# Mutating a helical minibinder against a Fusobacterium DeoR family regulator

Target, a DeoR family transcriptional regulator from Fusobacterium (possibly one domain of it): MLKKESEKVNIKALVPIYIREILDEDIKHFRIAKYTLCNQILIKFSRCSDNNFSKITPFEKKEYLQFAVQKENITRYSELRELNKDKTESEMIREIFASYTTMPPFLREINLFEEKIVFLMTAKKEYKKLKLHTDDGFIEGKIEDIRRNEENNYLEVIINSKSYYISRLTIIN

Starting binder, 76 residues: MSKIHKKLYKFSQKANKPANKFLKELNKLLKKARKTGDDDKRDKILEKAQELYEEFQDELDKNWYEFWEDLQKDIK

Predicted starting complex, target first:
Amino acid sequence: MLKKESEKVNIKALVPIYIREILDEDIKHFRIAKYTLCNQILIKFSRCSDNNFSKITPFEKKEYLQFAVQKENITRYSELRELNKDKTESEMIREIFASYTTMPPFLREINLFEEKIVFLMTAKKEYKKLKLHTDDGFIEGKIEDIRRNEENNYLEVIINSKSYYISRLTIIN
Amino acid sequence: MSKIHKKLYKFSQKANKPANKFLKELNKLLKKARKTGDDDKRDKILEKAQELYEEFQDELDKNWYEFWEDLQKDIK
């Protein structure tokens, strides 16, 4: 009996160009790989209700979204396909990614980075001095504020009178 | 689950409902725009879609500020 390799799943779905544009902006801002972000969206937004975005309008520019499903997510993806058998893979993917991309940046971040955000808010409440790796390198300080950036709507913390995007910092202890 | 974590989760769920409603209504408008061959009619439908988007954004902004003010009482 031949030993089979692990199943590999590759997604290829036609999406309106605005979905690609928003994904590209988030990839750039979060400084993460498309593969990582697409897999997080696939899993975290897989519970979206039917939003009827399965069809593409004739006047929208279109582009393929392609990514591999992470090995750890293959079972969950198979379950998702079974729950959505009435839809093609492309239709299901459009609905999931439309659900993500219609949210403003801060709401996308809350859904993606919930535990980090909860930790930072808790640290602010407790006046905890944190050690962080940021765009300025390693810093220490207490969180003075947590807020939405008024220009781009991404979340930031204020430490030592300077702002840092939450998506770009790493908590060190 | 902490009180902060519960409030953040509740806010996330509260925001999902108007997002789903917006997507449903937007799709109805886009279906109409897809079917019409009249450029003027299509432009009016797209203008309504923009108004719907703005209403959705206003609702999310209101929900954010209400959540944030409530949360500040807990983390102040």

The site is largely helical. Binder helix 1 runs from target Met121 and Glu114, past Ile110, Leu107 and Thr102, to the region spanning Asn51 to Phe59. Helix 2 lies over target Pro104 and Phe106 and reaches the strand residues Ile146, Arg148 and Leu155.

All structures and binding effects here come from computation, not measurement. Each trial mutates the binder and is compared with the working design, the best one up to that point.

## Helix 2 along the target surface

Trial 1 puts tyrosine in place of Gln57, which only grazes target Thr102 and Pro104. Predicted binding is essentially unchanged, and the mutation is dropped. The ring rests on Pro104, but binder Tyr65 loses its hydrogen bond to target Arg148, which may cancel the gain.

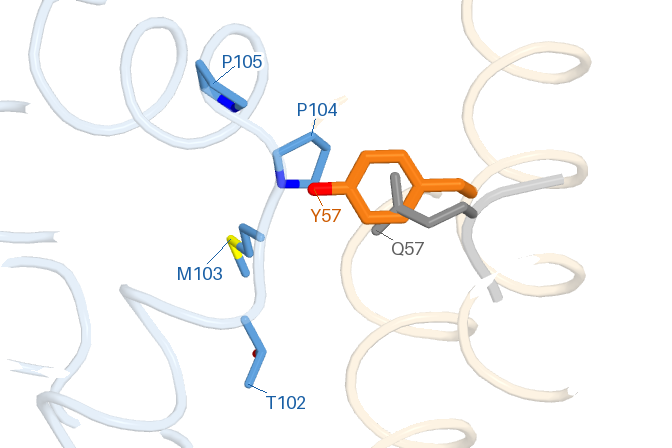
Tyrosine in place of Gln57 near target Thr102 and Pro104, with the old side chain gray, the new one orange and target residues blue. Each close-up shows one of several predicted models, with close polar atoms joined by dashes; the text follows the consensus of the predictions, so the two can differ.

Trial 2 has phenylalanine in place of Trp64, which lies against target Phe106, Arg148 and Leu155, and glutamate in place of Asp74, which hardly reaches target Lys125. Predicted affinity is higher, and this becomes the working design. Phe64 keeps the Phe106 and Arg148 contacts, while Glu74 forms a salt bridge with Lys125. The longer acid's reach is a plausible reason, though neither mutation is tested alone.

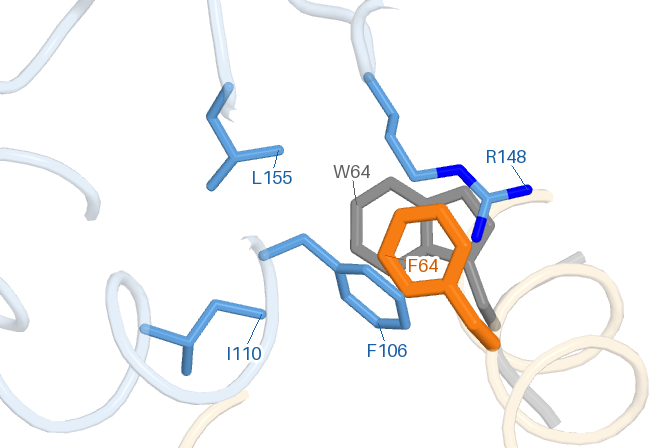
Phenylalanine in place of Trp64, with target Phe106, Ile110, Arg148 and Leu155.

## Helix 1 and its neighbors from Cys48 to Phe59

Trial 3 introduces tyrosine in place of Phe11, glutamine in place of Asn20, arginine in place of Lys24 and glutamate in place of Asp61. Phe11 touches target Phe106, Leu107 and Ile110, Asn20 and Lys24 skim the region around target Asn51, and Asp61 pairs with target Arg148. The variant is a better predicted binder and is carried forward. Tyr11 and Glu61 preserve the old contacts. Gln20 hydrogen-bonds to target Asn51, Ser99 and the Cys48 backbone, and Arg24 to the Asp50 backbone, suggesting that longer polar side chains suit this polar patch.

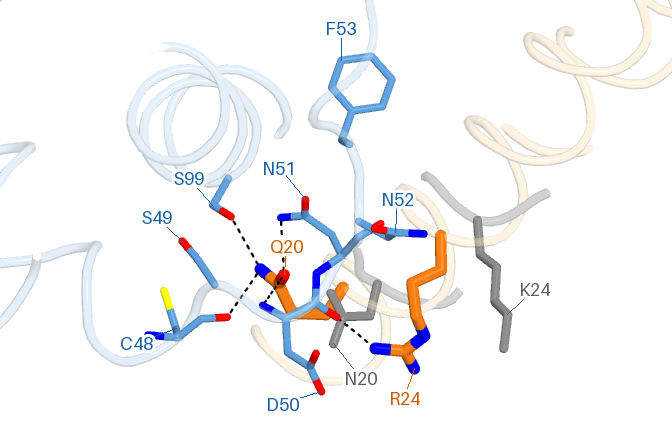
Glutamine in place of Asn20 and arginine in place of Lys24, with target Cys48 to Phe53 and Ser99.

Trial 4 combines glycine in place of Ala19, lysine in place of Arg34, phenylalanine in place of Leu71 and threonine in place of Glu74. On the target, Ala19 brushes Thr102, Arg34 contacts Thr57 and Pro58, Leu71 meets Met121, and Glu74 pairs with Lys125. Predicted binding is greatly reduced, and the set is discarded. No reliable complex emerges, so the cause is uncertain, although glycine can destabilize a helix and threonine cannot form the salt bridge.

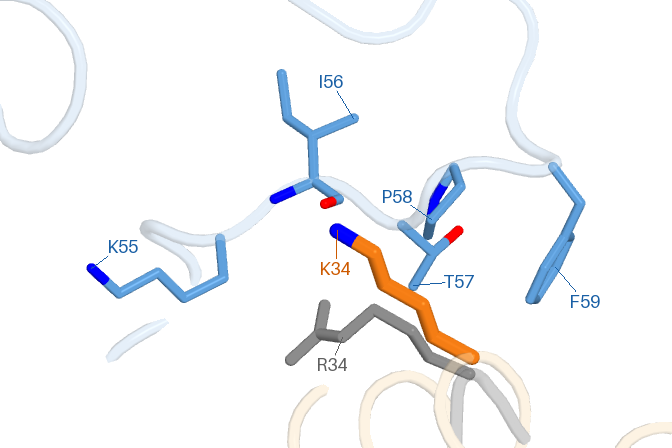
Lysine in place of Arg34, overlaid on the earlier design's pose, with target Lys55 to Phe59.

Trial 5 tests glutamine in place of Asn27, which hydrogen-bonds to the target's Asn52 backbone and touches Phe53. It comes out behind in the prediction, so asparagine stays. Gln27 still touches Asn52 but loses both interactions, and binder Gln20 loses its bond to target Asn51. The extra methylene probably pushes the amide out of register with the backbone.

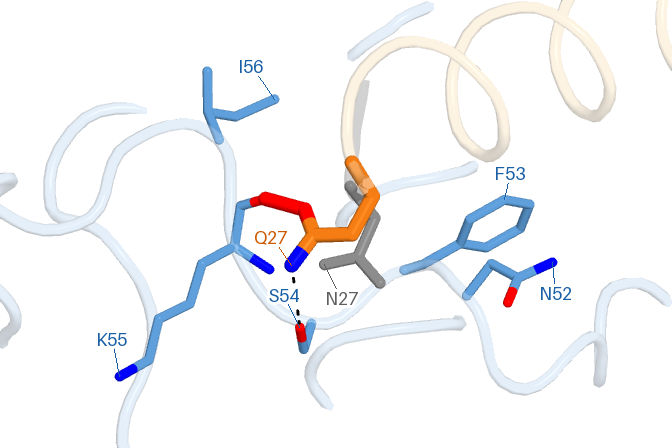
Glutamine in place of Asn27, with target Asn52 to Ile56.

Trial 6 has glutamate in place of His5, phenylalanine in place of Asn16, leucine in place of Pro18 and leucine in place of Arg34. His5 hydrogen-bonds to target Glu114, Asn16 grazes Cys48 and Met103, Pro18 has no stable partner, and Arg34 contacts Thr57 and Pro58. Predicted affinity is about the same, and nothing is retained. Phe16 settles against target Phe45, Arg47, Met103 and Asn111, and Leu34 against Phe59. Hydrogen bonds lost at binder positions 5 and 20 may offset that packing.

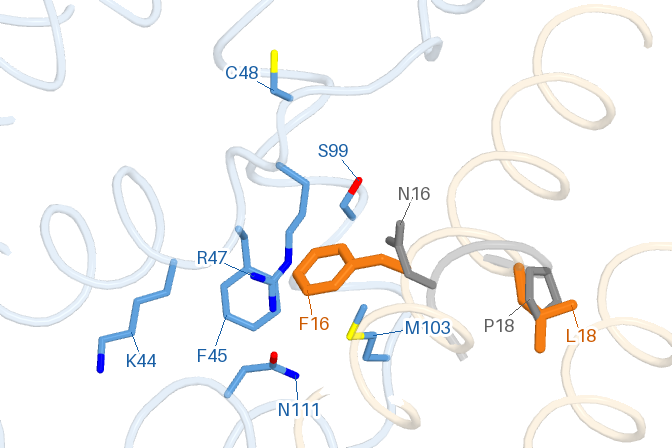
Phenylalanine in place of Asn16 and leucine in place of Pro18, with target residues including Phe45, Arg47, Met103 and Asn111.

## The central patch and its flanks

Trial 7 places methionine in place of Phe22, which lightly touches target Thr102, and leucine in place of Phe64, which lies on target Phe106 and Arg148. This is a much poorer predicted binder, with no dependable pose, and it is set aside. Losing the rings could weaken the interface or the binder's own fold, and their effects cannot be separated.

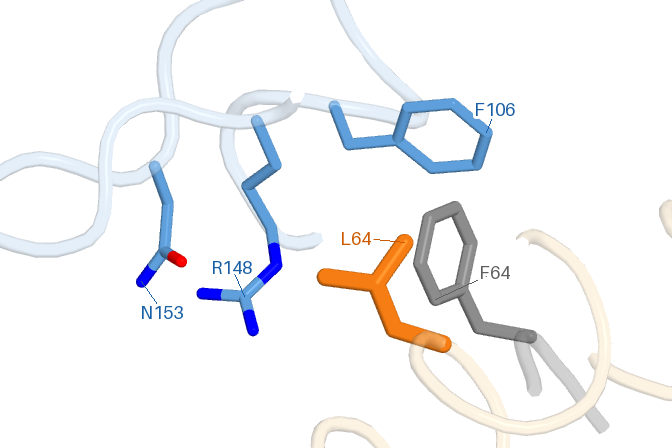
Leucine in place of Phe64, with target Phe106, Arg148 and Asn153.

Trial 8 uses serine in place of Gln20, the partner of target Cys48, Asn51 and Ser99, and glutamine in place of Leu30, which contacts target Phe53. Predicted affinity is lower, and both are dropped. Ser20 touches Phe53 but makes none of the hydrogen bonds, while Gln30 shifts to target Pro58 and Phe59. Serine is probably too short, though the lost leucine may also matter.

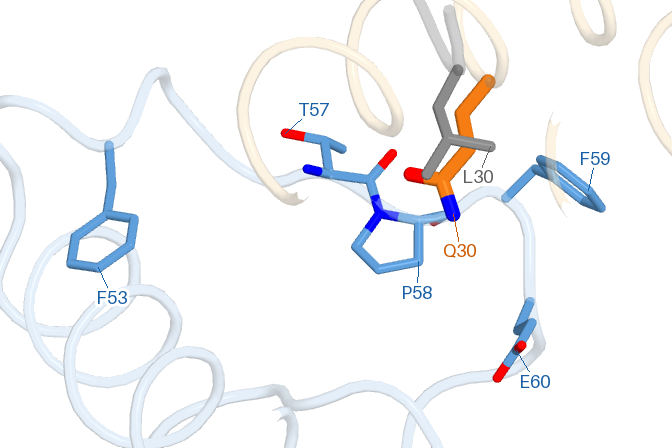
Glutamine in place of Leu30, with target Phe53 and Thr57 to Glu60.

Trial 9 brings phenylalanine in place of Asn16, threonine in place of Ala19, tyrosine in place of Leu30 and tyrosine in place of Gln57. Leu30 rests on target Phe53, while the others only skim Cys48, Thr102 or Met103. Predicted binding is improved, and all four enter the working design. Phe16 fills in against target Phe45, Met103 and their neighbors, Thr19 meets Thr102 and Met103, Tyr30 reaches Phe59, and Tyr57 hydrogen-bonds to the Thr102 backbone. Fuller coverage of this patch likely helps, but Phe16 and Tyr57 each appeared earlier without a gain, so the effect may depend on the combination.

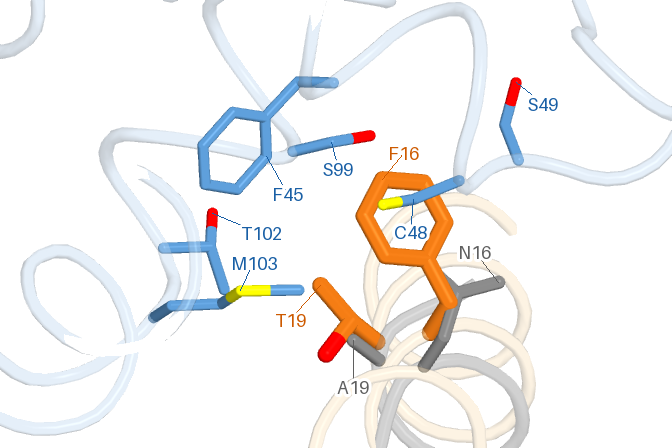
Phenylalanine in place of Asn16 and threonine in place of Ala19, with target residues including Phe45, Thr102 and Met103.

Trial 10 has isoleucine in place of His5, threonine in place of Arg24, histidine in place of Asn27 and tyrosine in place of Phe56. On the target, His5 touches Glu114 and Val118, Arg24 touches Ser54, Asn27 now bonds to the Lys55 and Thr57 backbone, and Phe56 lies on Thr102. The variant falls far behind in the prediction and is discarded. Without a credible pose no mutation can be singled out, though trial 5 makes the loss of Asn27 a suspect.

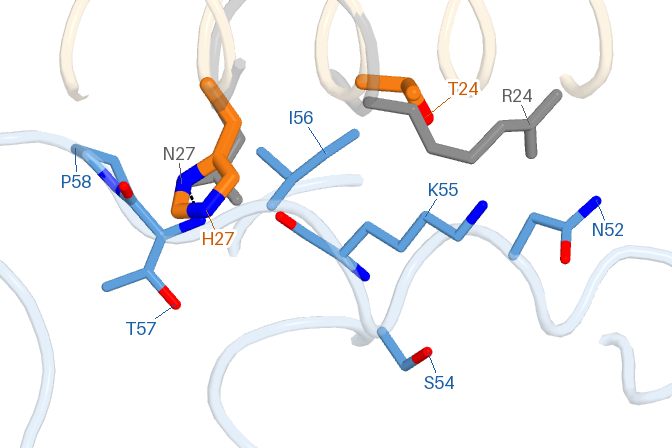
Histidine in place of Asn27 and threonine in place of Arg24, overlaid on the earlier design's pose, with target Asn52 and Ser54 to Pro58.

## Contacts from Thr102 to Val118

Trial 11 tries phenylalanine in place of His5, beside target Glu114 and Val118, and methionine in place of Ala15, beside target Leu107. Predicted binding holds level, and the working design stands. Both larger side chains keep the same partners, so the added bulk apparently finds nothing new to cover.

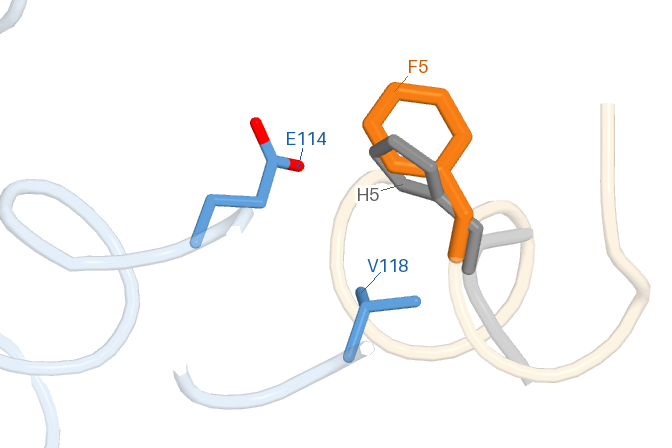
Phenylalanine in place of His5, with target Glu114 and Val118.

Trial 12 puts glutamate in place of Leu60, which sits on target Pro104. The result is a better predicted binder, and the mutation is kept. Glu60 still lies on Pro104 and forms no salt bridge with the target. Elsewhere, binder Thr19, Tyr30 and Ala33 gain contacts while others lose some, and these shifts do not clearly explain the improvement.

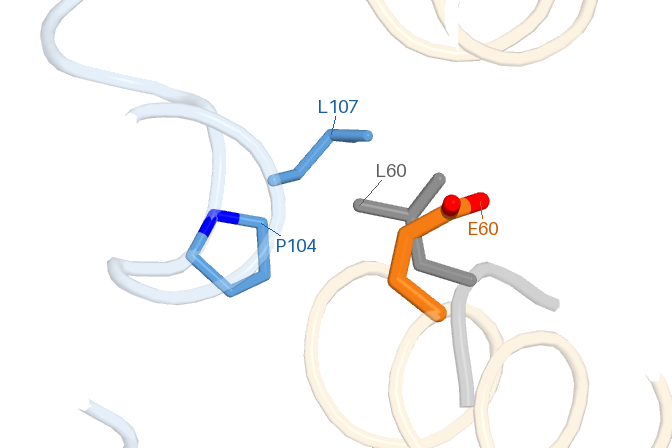
Glutamate in place of Leu60, with target Pro104 and Leu107.

Trial 13 pairs lysine in place of Tyr9, which hardly touches target Arg47 and Glu114, with tyrosine in place of Phe56, on target Thr102. The pair comes out ahead in the prediction and is adopted. Lys9 forms a salt bridge with Glu114, binder His5 regains its hydrogen bond to that residue, and Tyr56 stays on Thr102. Charge pairing is the likelier explanation, although it is not isolated.

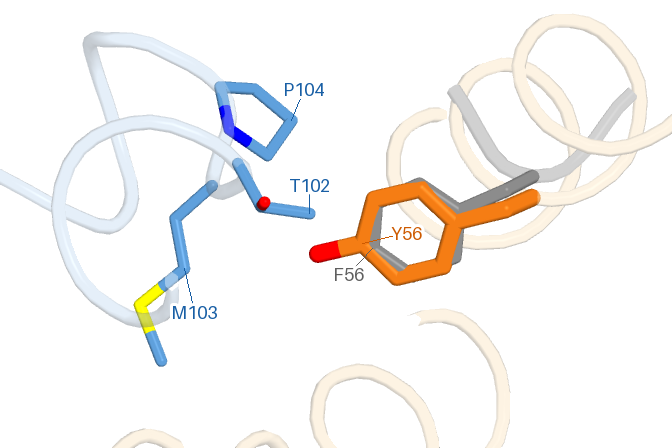
Tyrosine in place of Phe56, with target Thr102, Met103 and Pro104.

Trial 14 examines glutamate in place of His5, which bonds to target Glu114 and touches Val118. Predicted affinity barely moves, and histidine remains. Glu5 keeps only the Val118 contact, so the histidine's hydrogen bond seems to contribute little, consistent with trials 6 and 11.

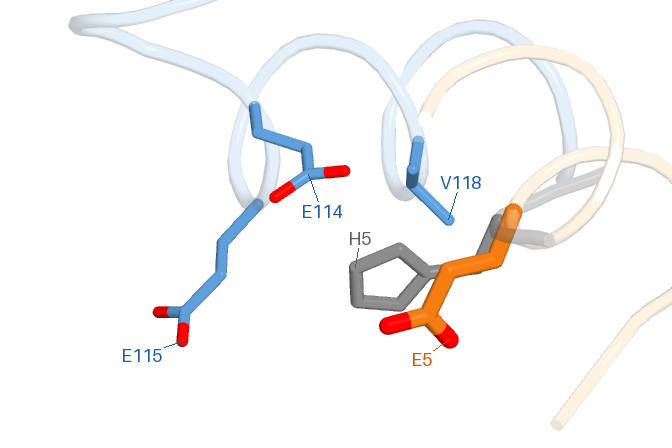
Glutamate in place of His5, with target Glu114, Glu115 and Val118.

## Positions along both binder helices

Trial 15 has threonine in place of Ile4, leucine in place of Lys31, histidine in place of Glu60 and threonine in place of Glu61. Ile4 touches target Met121, Lys31 has no lasting partner, Glu60 lies on Pro104, and Glu61 now contacts Phe106 and hydrogen-bonds to Asn153. Predicted binding is sharply reduced, and none is kept. Thr4 holds Met121, Leu31 grazes target Thr57, and His60 adds Leu107, but Thr61 loses the Asn153 bond and most of its packing. That loss may contribute, as may the loss of binder Asn27's bond to the target backbone.

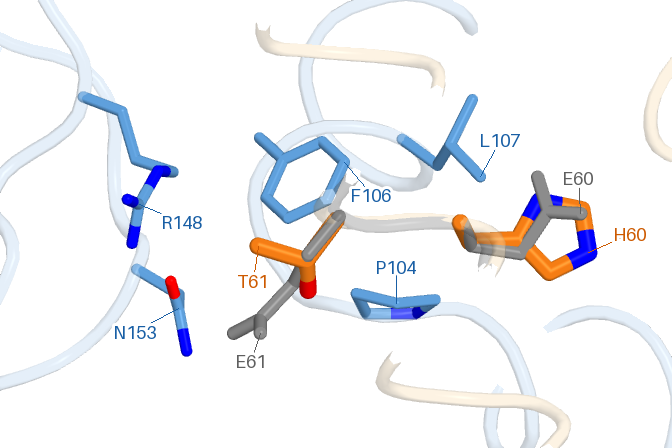
Histidine in place of Glu60 and threonine in place of Glu61, with target Pro104, Phe106, Leu107, Arg148 and Asn153.

Trial 16 introduces leucine in place of Ser12, which skims target Leu107, Ile110, Asn111 and Glu114, and serine in place of Lys76, in faint contact with target Lys124 and Tyr127. Predicted binding is effectively unchanged, so neither is adopted. Leu12 fits against Ile110, Asn111 and Glu114, but binder Tyr11 and Phe16 lose Ile110 and Asn111, respectively. The leucine may simply take over its neighbors' contacts.

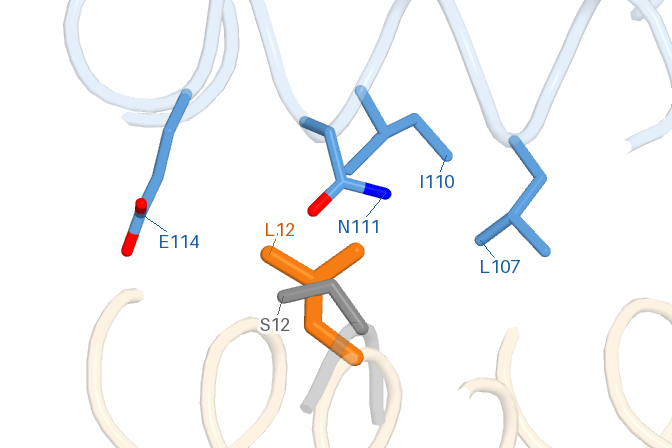
Leucine in place of Ser12, with target Leu107, Ile110, Asn111 and Glu114.

Trial 17 again has leucine in place of the lightly engaged Ser12, now with threonine in place of Phe67, which makes no persistent target contact. Predicted affinity is much lower, and the pair is rejected. Leu12 touches target Ile110 and Asn111, while binder Leu8, Phe16 and Thr19 lose contacts. Since Leu12 was tolerated in trial 16, suspicion falls on Thr67. It too stays off the target, so the phenylalanine may support the binder's own helix packing.

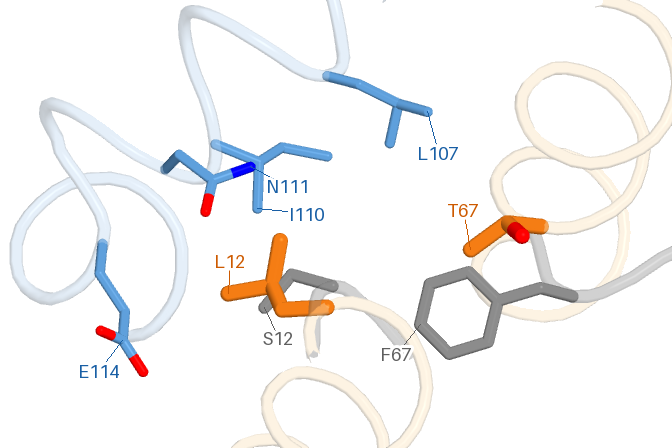
Leucine in place of Ser12 and threonine in place of Phe67, with target Leu107, Ile110, Asn111 and Glu114.

Trial 18 combines lysine in place of Gln20, aspartate in place of Tyr53, methionine in place of Glu60 and asparagine in place of Glu61. On the target, Gln20 hydrogen-bonds to Asn51 and Ser99, Tyr53 to the Thr102 backbone and Glu61 to Asn153, while Glu60 lies on Pro104. The variant is a far poorer predicted binder and is not carried forward. Lys20 and Asp53 form salt bridges with target Asp50 and Lys55, Met60 stays on Pro104, and Asn61 barely reaches the target. The new charge pairs apparently cannot make up for the lost hydrogen bonds and packing.

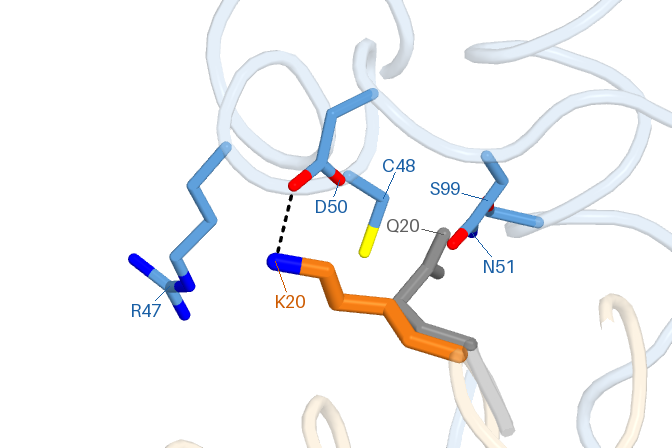
Lysine in place of Gln20, with target Arg47, Cys48, Asp50, Asn51 and Ser99.

## The resulting interface

The best design comes from trial 13 and carries the mutations of trials 2, 3, 9, 12 and 13. Its predicted binding is far better than that of the start, and its interface is modelled with confidence.

Final binder: MSKIHKKLKKYSQKAFKPTQKFLRELNKLYKKARKTGDDDKRDKILEKAQELYEEYYDEEEKNFYEFWEDLQKEIK

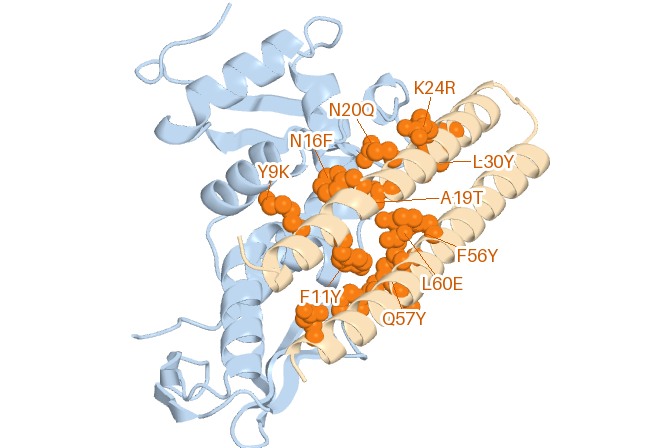
The final complex, with the target pale blue, the binder pale orange and side chains that differ from the start as orange spheres.

The predictions favor a binder that covers the target's central patch with rings and other nonpolar groups. Binder Phe16 and Thr19 lie over target Met103, Tyr53 and Tyr56 over Thr102, and Leu8, Tyr11 and Phe64 over the surface formed by Phe106, Leu107 and Ile110. At the ends, binder Tyr30 covers target Phe53, and Trp68 and Leu71 cover Met121.

Around this core, the predictions favor polar side chains of the proper length: glutamine at binder position 20 for target Asn51 and Ser99, asparagine at 27 for the backbone near Asn52, lysine at 9 for Glu114, and glutamate at 60 and 61 by Pro104 and Asn153. Only the preferences at 27 and 60 rest on single mutations. Position 5 tolerates varied chemistry, and extra bulk at 12 or 15 brings no evident gain. The predictions argue against shortening the side chains at 20 or 61, lengthening Asn27, trading established hydrogen bonds for new salt bridges, and removing the rings of Phe22 and Phe64 together or that of Phe67, even though Phe67 has no steady contact with the target.